User: How does a nanobody grip a surface where greasy side chains lie among charged ones? The target is a helix-turn-helix XRE-family like protein, and both chains are numbered sequentially, without antibody numbering.

Target: MNKRKSCVTYLYQDSLARRMKELGVSRSELATMTGLSPCTILTACNGRPVSVRTIAKILEHLQVDPSEEDDYWGIDPV

Starting nanobody: QVQLVESGGGLVQAGGSLRLSCAASGRTFSTKGMGWFRQAPGKEREFVAAINLSDGSTYYADSVKGRFTISRDNAKNTVYLQMNSLKPEDTAVYYCAAGLLALHARIEQLYEYWGQGTQVTVSS

The two are predicted to dock like this:
Amino acid sequence: MNKRKSCVTYLYQDSLARRMKELGVSRSELATMTGLSPCTILTACNGRPVSVRTIAKILEHLQVDPSEEDDYWGIDPV
Amino acid sequence: QVQLVESGGGLVQAGGSLRLSCAASGRTFSTKGMGWFRQAPGKEREFVAAINLSDGSTYYADSVKGRFTISRDNAKNTVYLQMNSLKPEDTAVYYCAAGLLALHARIEQLYEYWGQGTQVTVSS
């Protein structure tokens, strides 16, 4: 019972889309920049659960200031 | 990519103090938060304290507020846990953890890197 995943993490769609537009970065370019699969990028951009490591990679390559990270991602109980 | 080494644990009488240290090495620029968790025998690991490395914000479990203080050395990749007014129920292995995101201090699943732990024993 207590072995189940206790939470899921995700990127906020509006924040991510806005930052990508500011930088002129397409989803395809983001996959190339991060080394993440196109499937993972699609999942992230659609606000679906992705790992903390995926979130960190995306925000790093989108040059998000660490002090602003909480505007980009969220956590929900499972 | 990041190694964490805890130190400062030991045996202390109730009411005493200890200062734990966690030294980070490797690609430490990628870590945005650091924290302490503890695990007593037969219990689940629980959150103790955390610090946001970008703005210095600190977070504490209710059971340690007012007694424990987390701090950082800006010149070194080291965080400290000052533990005052120790109680026998504080007896545990204390683990340092580091995360790739700056927030969400209490949730151990968000921490990517973990130390091996240091034993703290508080005798009555």

Expert: It has to cover nonpolar groups without stranding charges. Here the target's helices present Val52, Ile55 and Ala56 alongside Arg53, Glu69 and Asp70, while strands contribute Cys7, Trp73 and Ile75. The structures are models, so every effect on binding is a prediction rather than a measurement. Each trial changes the template, the best nanobody so far.

User: What does p.Ala102Leu/p.Ile107Asn do? In CDR3, Ala102's backbone hydrogen-bonds to target Glu69, and Ile107 rests on target Ile75.

Expert: The pair is predicted to be harmful, with no reliable placement on the target. Added bulk or lost nonpolar contact could be responsible.

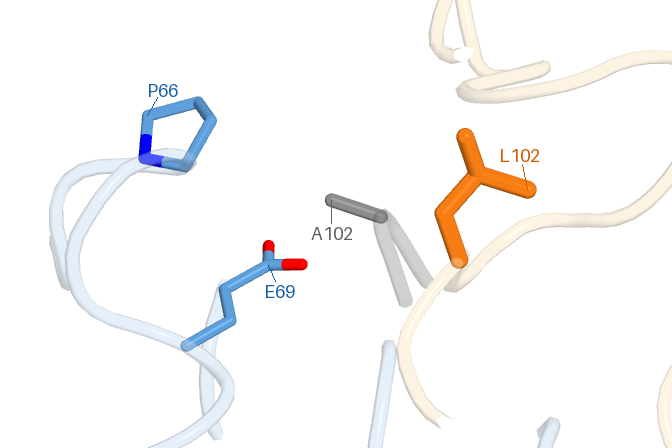
Position 102 in p.Ala102Leu near target Pro66 and Glu69, with the old side chain gray, the new orange and the target blue. The close-ups each come from a single predicted structure, whose polar contacts are dashed; some don't hold up in repeat predictions, and the text doesn't count them.

User: And p.Ala102Lys/p.Gln109Pro/p.Leu110Phe? Besides Ala102, this replaces CDR3's Gln109, which hydrogen-bonds to target Ser6 and touches Cys7, and Leu110, which lies against target Trp73 and Ile75.

Expert: The modelled interaction gets weaker, and the pose is uncertain. Proline may constrain the loop awkwardly, but its effect isn't isolated.

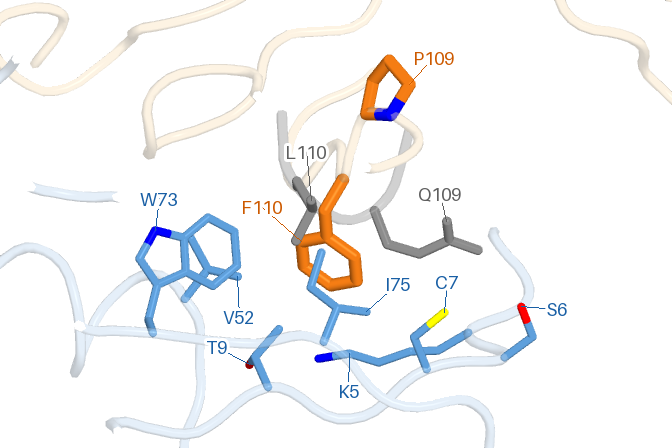
The p.Gln109Pro/p.Leu110Phe changes near target Ser6, Cys7, Trp73 and Ile75.

User: What about p.Gln109Pro/p.Leu110Gln, at those same two positions?

Expert: It underperforms in silico, again without a dependable pose. Proline cannot make glutamine's side-chain hydrogen bond, and Gln110 may be too polar for its neighbors.

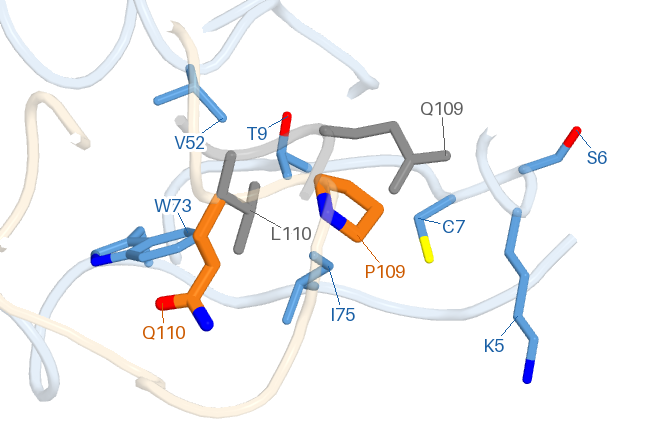
The p.Gln109Pro/p.Leu110Gln changes near target Cys7, Trp73 and Ile75.

User: Next is p.Ser54Val/p.Leu103Pro. CDR2's Ser54 touches target Pro66, and CDR3's Leu103 touches target Asp70.

Expert: This is predicted to be helpful and becomes the template. Val54 meets target Pro66 and Ser67, while Pro103 has no persistent partner and Ala102 loses its hydrogen bond. Valine's nonpolar surface may suit the target's proline ring, though either change could supply the gain.

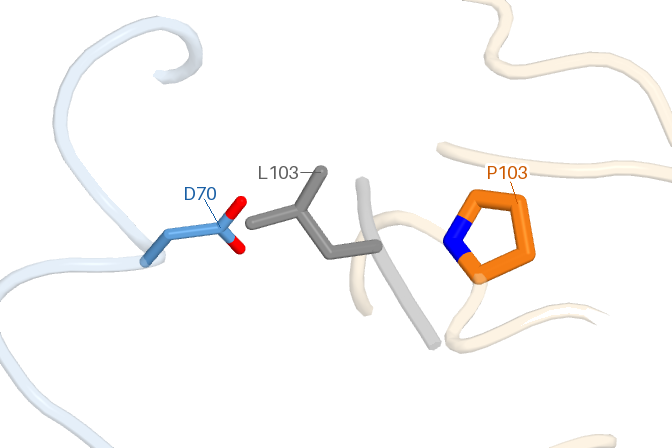
The p.Leu103Pro change beside target Asp70.

User: How does p.Lys32Arg/p.Leu100Ser/p.Leu101Phe fare? CDR1's Lys32 touches target Pro66 and forms a salt bridge with Glu69. In CDR3, Leu100 now contacts target Ala56, and Leu101 nestles among target Val52, Ile55, Ala56 and Trp73.

Expert: The modelled interaction gets much weaker, with no trustworthy pose. Arginine preserves the charge, so I suspect the loss of the leucines' fit.

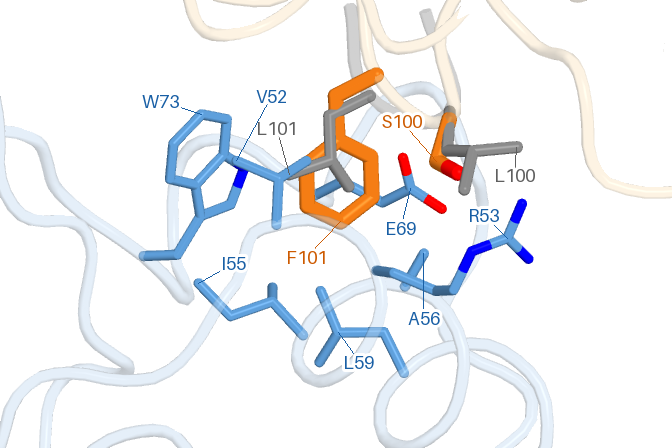
The p.Leu100Ser/p.Leu101Phe changes near target Val52, Ile55, Ala56 and Trp73.

User: Consider p.Met34Val/p.Gln109Ser. CDR1's Met34 has no lasting target contact, and Gln109 still bonds to target Ser6.

Expert: That underperforms in silico. Val34 also stays off the target, and Ser109 only grazes target Cys7 and Val52. The hydrogen bond is gone, but an indirect effect of Val34 could also explain the result.

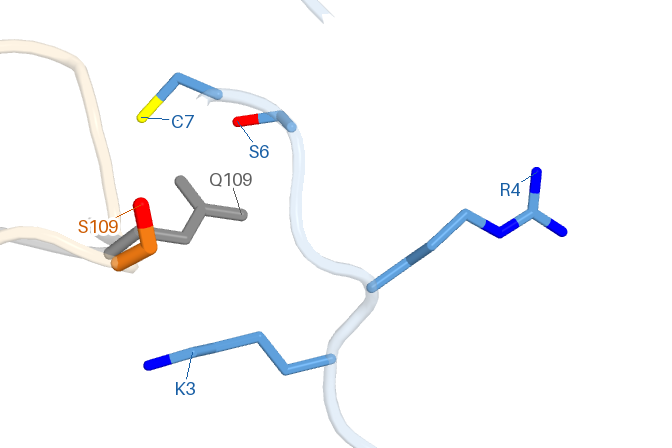
The p.Gln109Ser change near target Ser6 and Cys7.

User: And p.Ser57Arg/p.Ala102Ser/p.Gln109Glu? CDR2's Ser57 has no regular partner, Ala102 now brushes target Asp70 and Trp73, and Gln109 meets target Ser6 and Cys7.

Expert: The combination is predicted to be very harmful. No convincing pose emerges, so contacts cannot identify the cause.

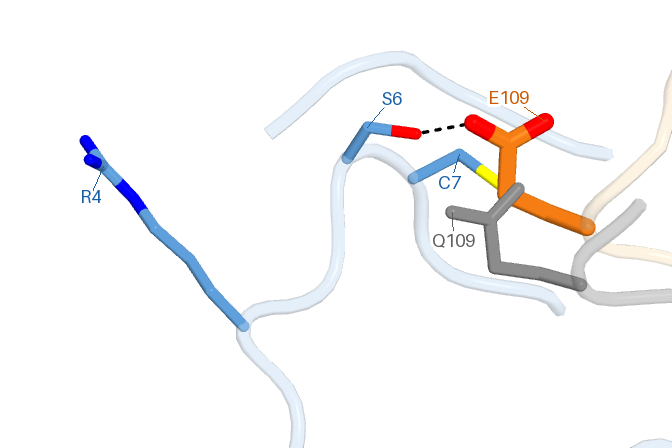
The p.Gln109Glu change near target Arg4, Ser6 and Cys7.

User: What happens with p.Leu100Pro/p.Leu101Pro/p.Tyr113Leu? The leucines cover the patch around target Ala56, and CDR3's Tyr113 skims target Arg53.

Expert: It underperforms badly in silico, and its placement is unresolved. Consecutive prolines probably reshape the loop as well as removing the leucines' reach.

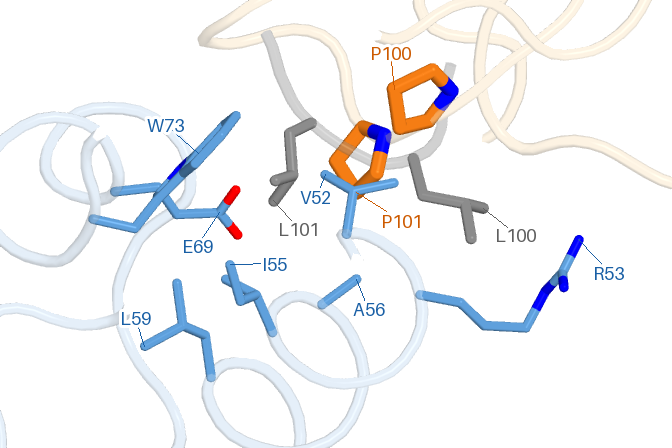
The p.Leu100Pro/p.Leu101Pro changes near target Val52, Ala56 and Trp73.

User: Then p.Ala102Arg/p.His104Glu/p.Gln109Ser? Ala102 lies close to target Asp70, CDR3's His104 leans on target Trp73 and Ile75, and Gln109 bonds to target Ser6.

Expert: The modelled interaction gets weaker. Arg102 forms a salt bridge with target Asp70, but Glu104 retains only Ile75, and Ser109 makes glancing contacts. Binder Val54 leaves target Pro66, and Ile107 shifts from target Ile75 to Cys7. The new ion pair apparently fails to repay those losses.

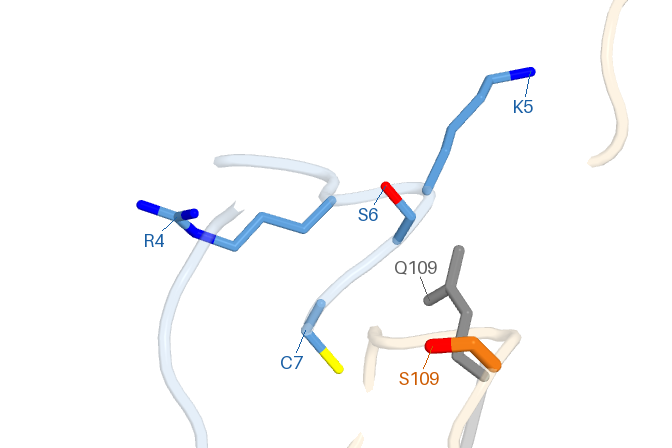
The p.Gln109Ser change beside target Lys5, Ser6 and Cys7.

User: What of p.His104Phe/p.Gln109Ser, starting from those same His104 and Gln109 contacts?

Expert: It is predicted to be strongly harmful, with no credible pose. Phenylalanine looks chemically suited to target Trp73 and Ile75, so the template's contacts don't explain this.

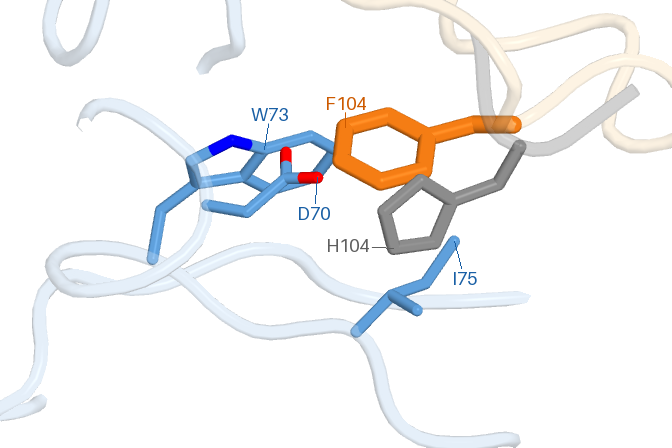
The p.His104Phe change laid onto the template's pose, near target Asp70, Trp73 and Ile75.

User: How about p.Leu100Asp/p.Leu101Phe, replacing the leucines around target Ala56?

Expert: The modelled interaction becomes far weaker, and no pose is secure. Aspartate brings charge toward nonpolar surface, and the rigid ring may fit less well than leucine.

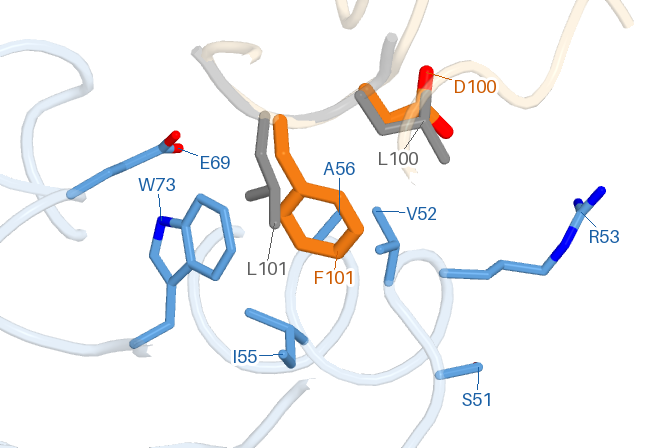
The p.Leu100Asp/p.Leu101Phe changes overlaid on the template's pose, near target Val52, Ala56 and Trp73.

User: And p.Lys32Tyr/p.Leu101Tyr/p.Ile107Trp? Lys32 pairs with target Glu69, Leu101 occupies the nonpolar patch, and Ile107 touches target Ile75.

Expert: This underperforms severely in silico, without a settled pose. The aromatics may crowd the interface, and tyrosine cannot supply lysine's charge.

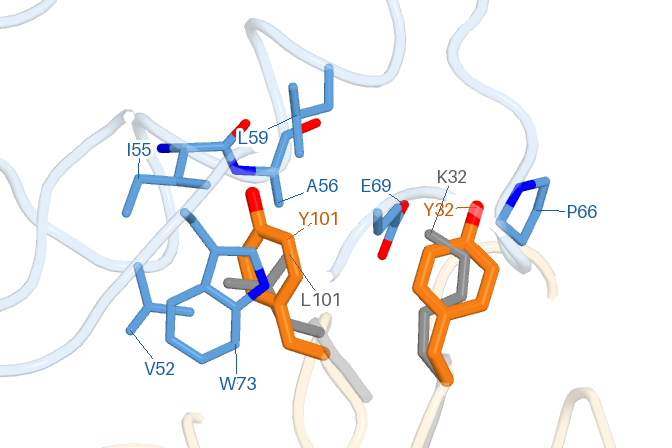
The p.Lys32Tyr/p.Leu101Tyr changes overlaid on the template's pose, near target Ile55, Pro66, Glu69 and Trp73.

User: What does p.Ala105Leu/p.Gln109Ser do? CDR3's Ala105 has no consistent target contact, while Gln109 meets target Ser6 and Cys7.

Expert: The modelled interaction gets stronger, making this the template. Leu105 stays off the target, and Ser109 just brushes target Cys7. Binder Leu110 gains target Cys7 and Val52, while it and Ile107 both leave Ile75. Ser109 also appears in weaker variants, so Leu105 may help by repositioning the loop.

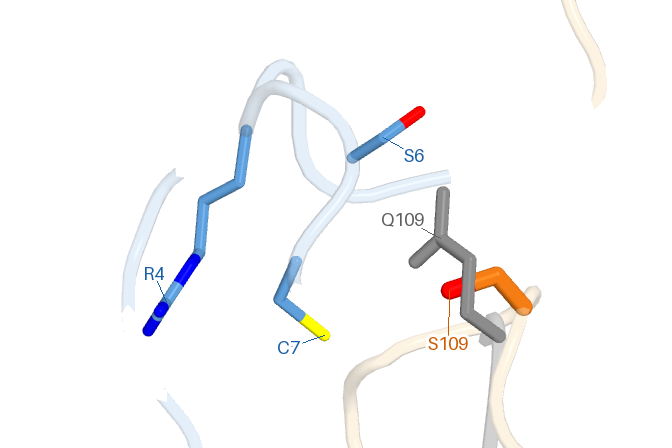
The p.Gln109Ser change near target Arg4, Ser6 and Cys7.

User: Next, p.Lys32His/p.Leu101Lys/p.Glu112Tyr? Lys32 and Leu101 have their earlier partners, and CDR3's Glu112 forms a salt bridge with target Arg53.

Expert: It is predicted to be very harmful and yields no reliable pose. Removing the ion pairs while putting charge in the nonpolar patch is probably costly.

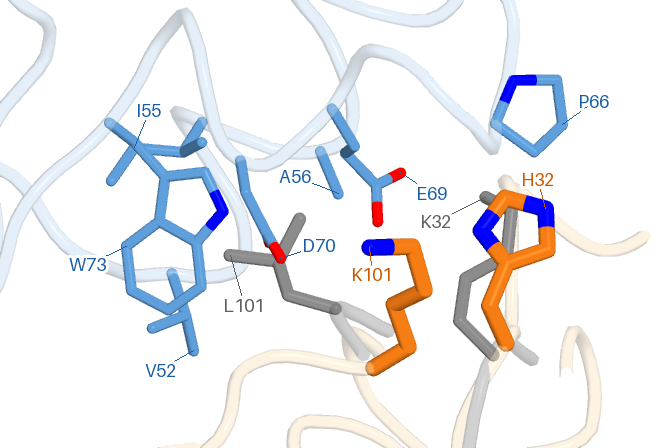
The p.Lys32His/p.Leu101Lys changes near target Val52, Pro66, Glu69 and Trp73.

User: And p.Leu101Lys/p.Arg106Lys? Leu101 sits in that patch, whereas CDR3's Arg106 has no stable target partner.

Expert: The modelled interaction gets much weaker, with the pose in doubt. Since the change at 106 is conservative, the cost of burying Lys101 is the likelier reason.

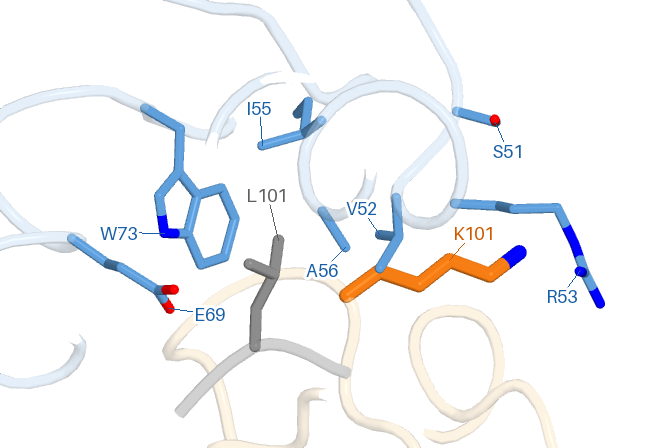
The p.Leu101Lys change overlaid on the template's pose, near target Val52, Ile55, Ala56 and Trp73.

User: What about p.Ala102Ser/p.Pro103Arg/p.His104Phe? Ala102 now lacks a lasting contact, Pro103 rests against target Asp70 and Trp73, and His104 against target Trp73 and Ile75.

Expert: It greatly outperforms the template in silico and replaces it. Ser102 hydrogen-bonds to target Glu69 through backbone and side chain. Arg103 lies along target Asp70 and Trp73, forms a salt bridge with Asp70, and hydrogen-bonds to both their backbones and to Tyr12; its own backbone bonds to Glu69. Phe104 covers target Trp73, Gly74 and Ile75.

Elsewhere, Leu101 gains contact with target Glu69 as Lys32 loses its salt bridge, Val54 leaves target Ser67, and Leu110 leaves target Cys7. Ser102 and Phe104 each appear in much weaker variants, so Arg103 may be the anchor that makes them useful, although no trial isolates it.

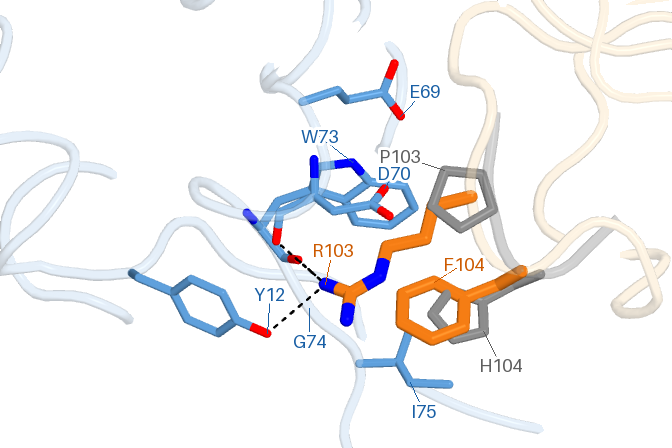
The p.Pro103Arg/p.His104Phe changes near target Tyr12, Glu69, Asp70, Trp73 and Ile75.

User: Which design is best overall?

Expert: That last one, which far outperforms the start in silico and has a confidently modelled interface. It carries p.Ser54Val/p.Ala102Ser/p.Leu103Arg/p.His104Phe/p.Ala105Leu/p.Gln109Ser.

Final nanobody: QVQLVESGGGLVQAGGSLRLSCAASGRTFSTKGMGWFRQAPGKEREFVAAINLVDGSTYYADSVKGRFTISRDNAKNTVYLQMNSLKPEDTAVYYCAAGLLSRFLRIESLYEYWGQGTQVTVSS

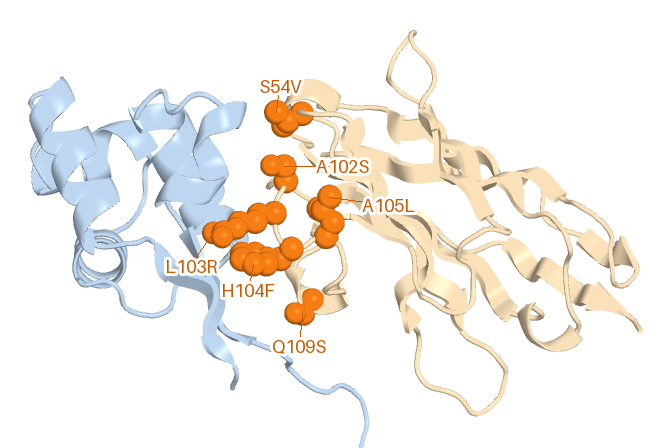
The final complex, with the target pale blue, the binder pale orange and side chains that differ from the start as orange spheres.

User: So what does this target want from a binder?

Expert: The predictions favor a CDR3 that combines nonpolar packing with well-placed polar bonds. Leu101 fills the patch formed by target Val52, Ile55, Ala56 and Trp73, flanked by Leu100. Ser102, Arg103 and Phe104 are favored together: a small hydrogen-bond donor for target Glu69, a long cation for Asp70, and an aromatic ring for Trp73 and Ile75.

Around them, aliphatic Ile107 meets target Cys7, Leu110 meets target Thr9, Val52 and Trp73, and acidic Glu112 pairs with target Arg53. Lys32 and Val54 cover target Pro66. The models argue against aromatics, lysine or proline at binder position 101, polar residues or proline at 100, and proline at 109, though each of these appears only alongside other changes.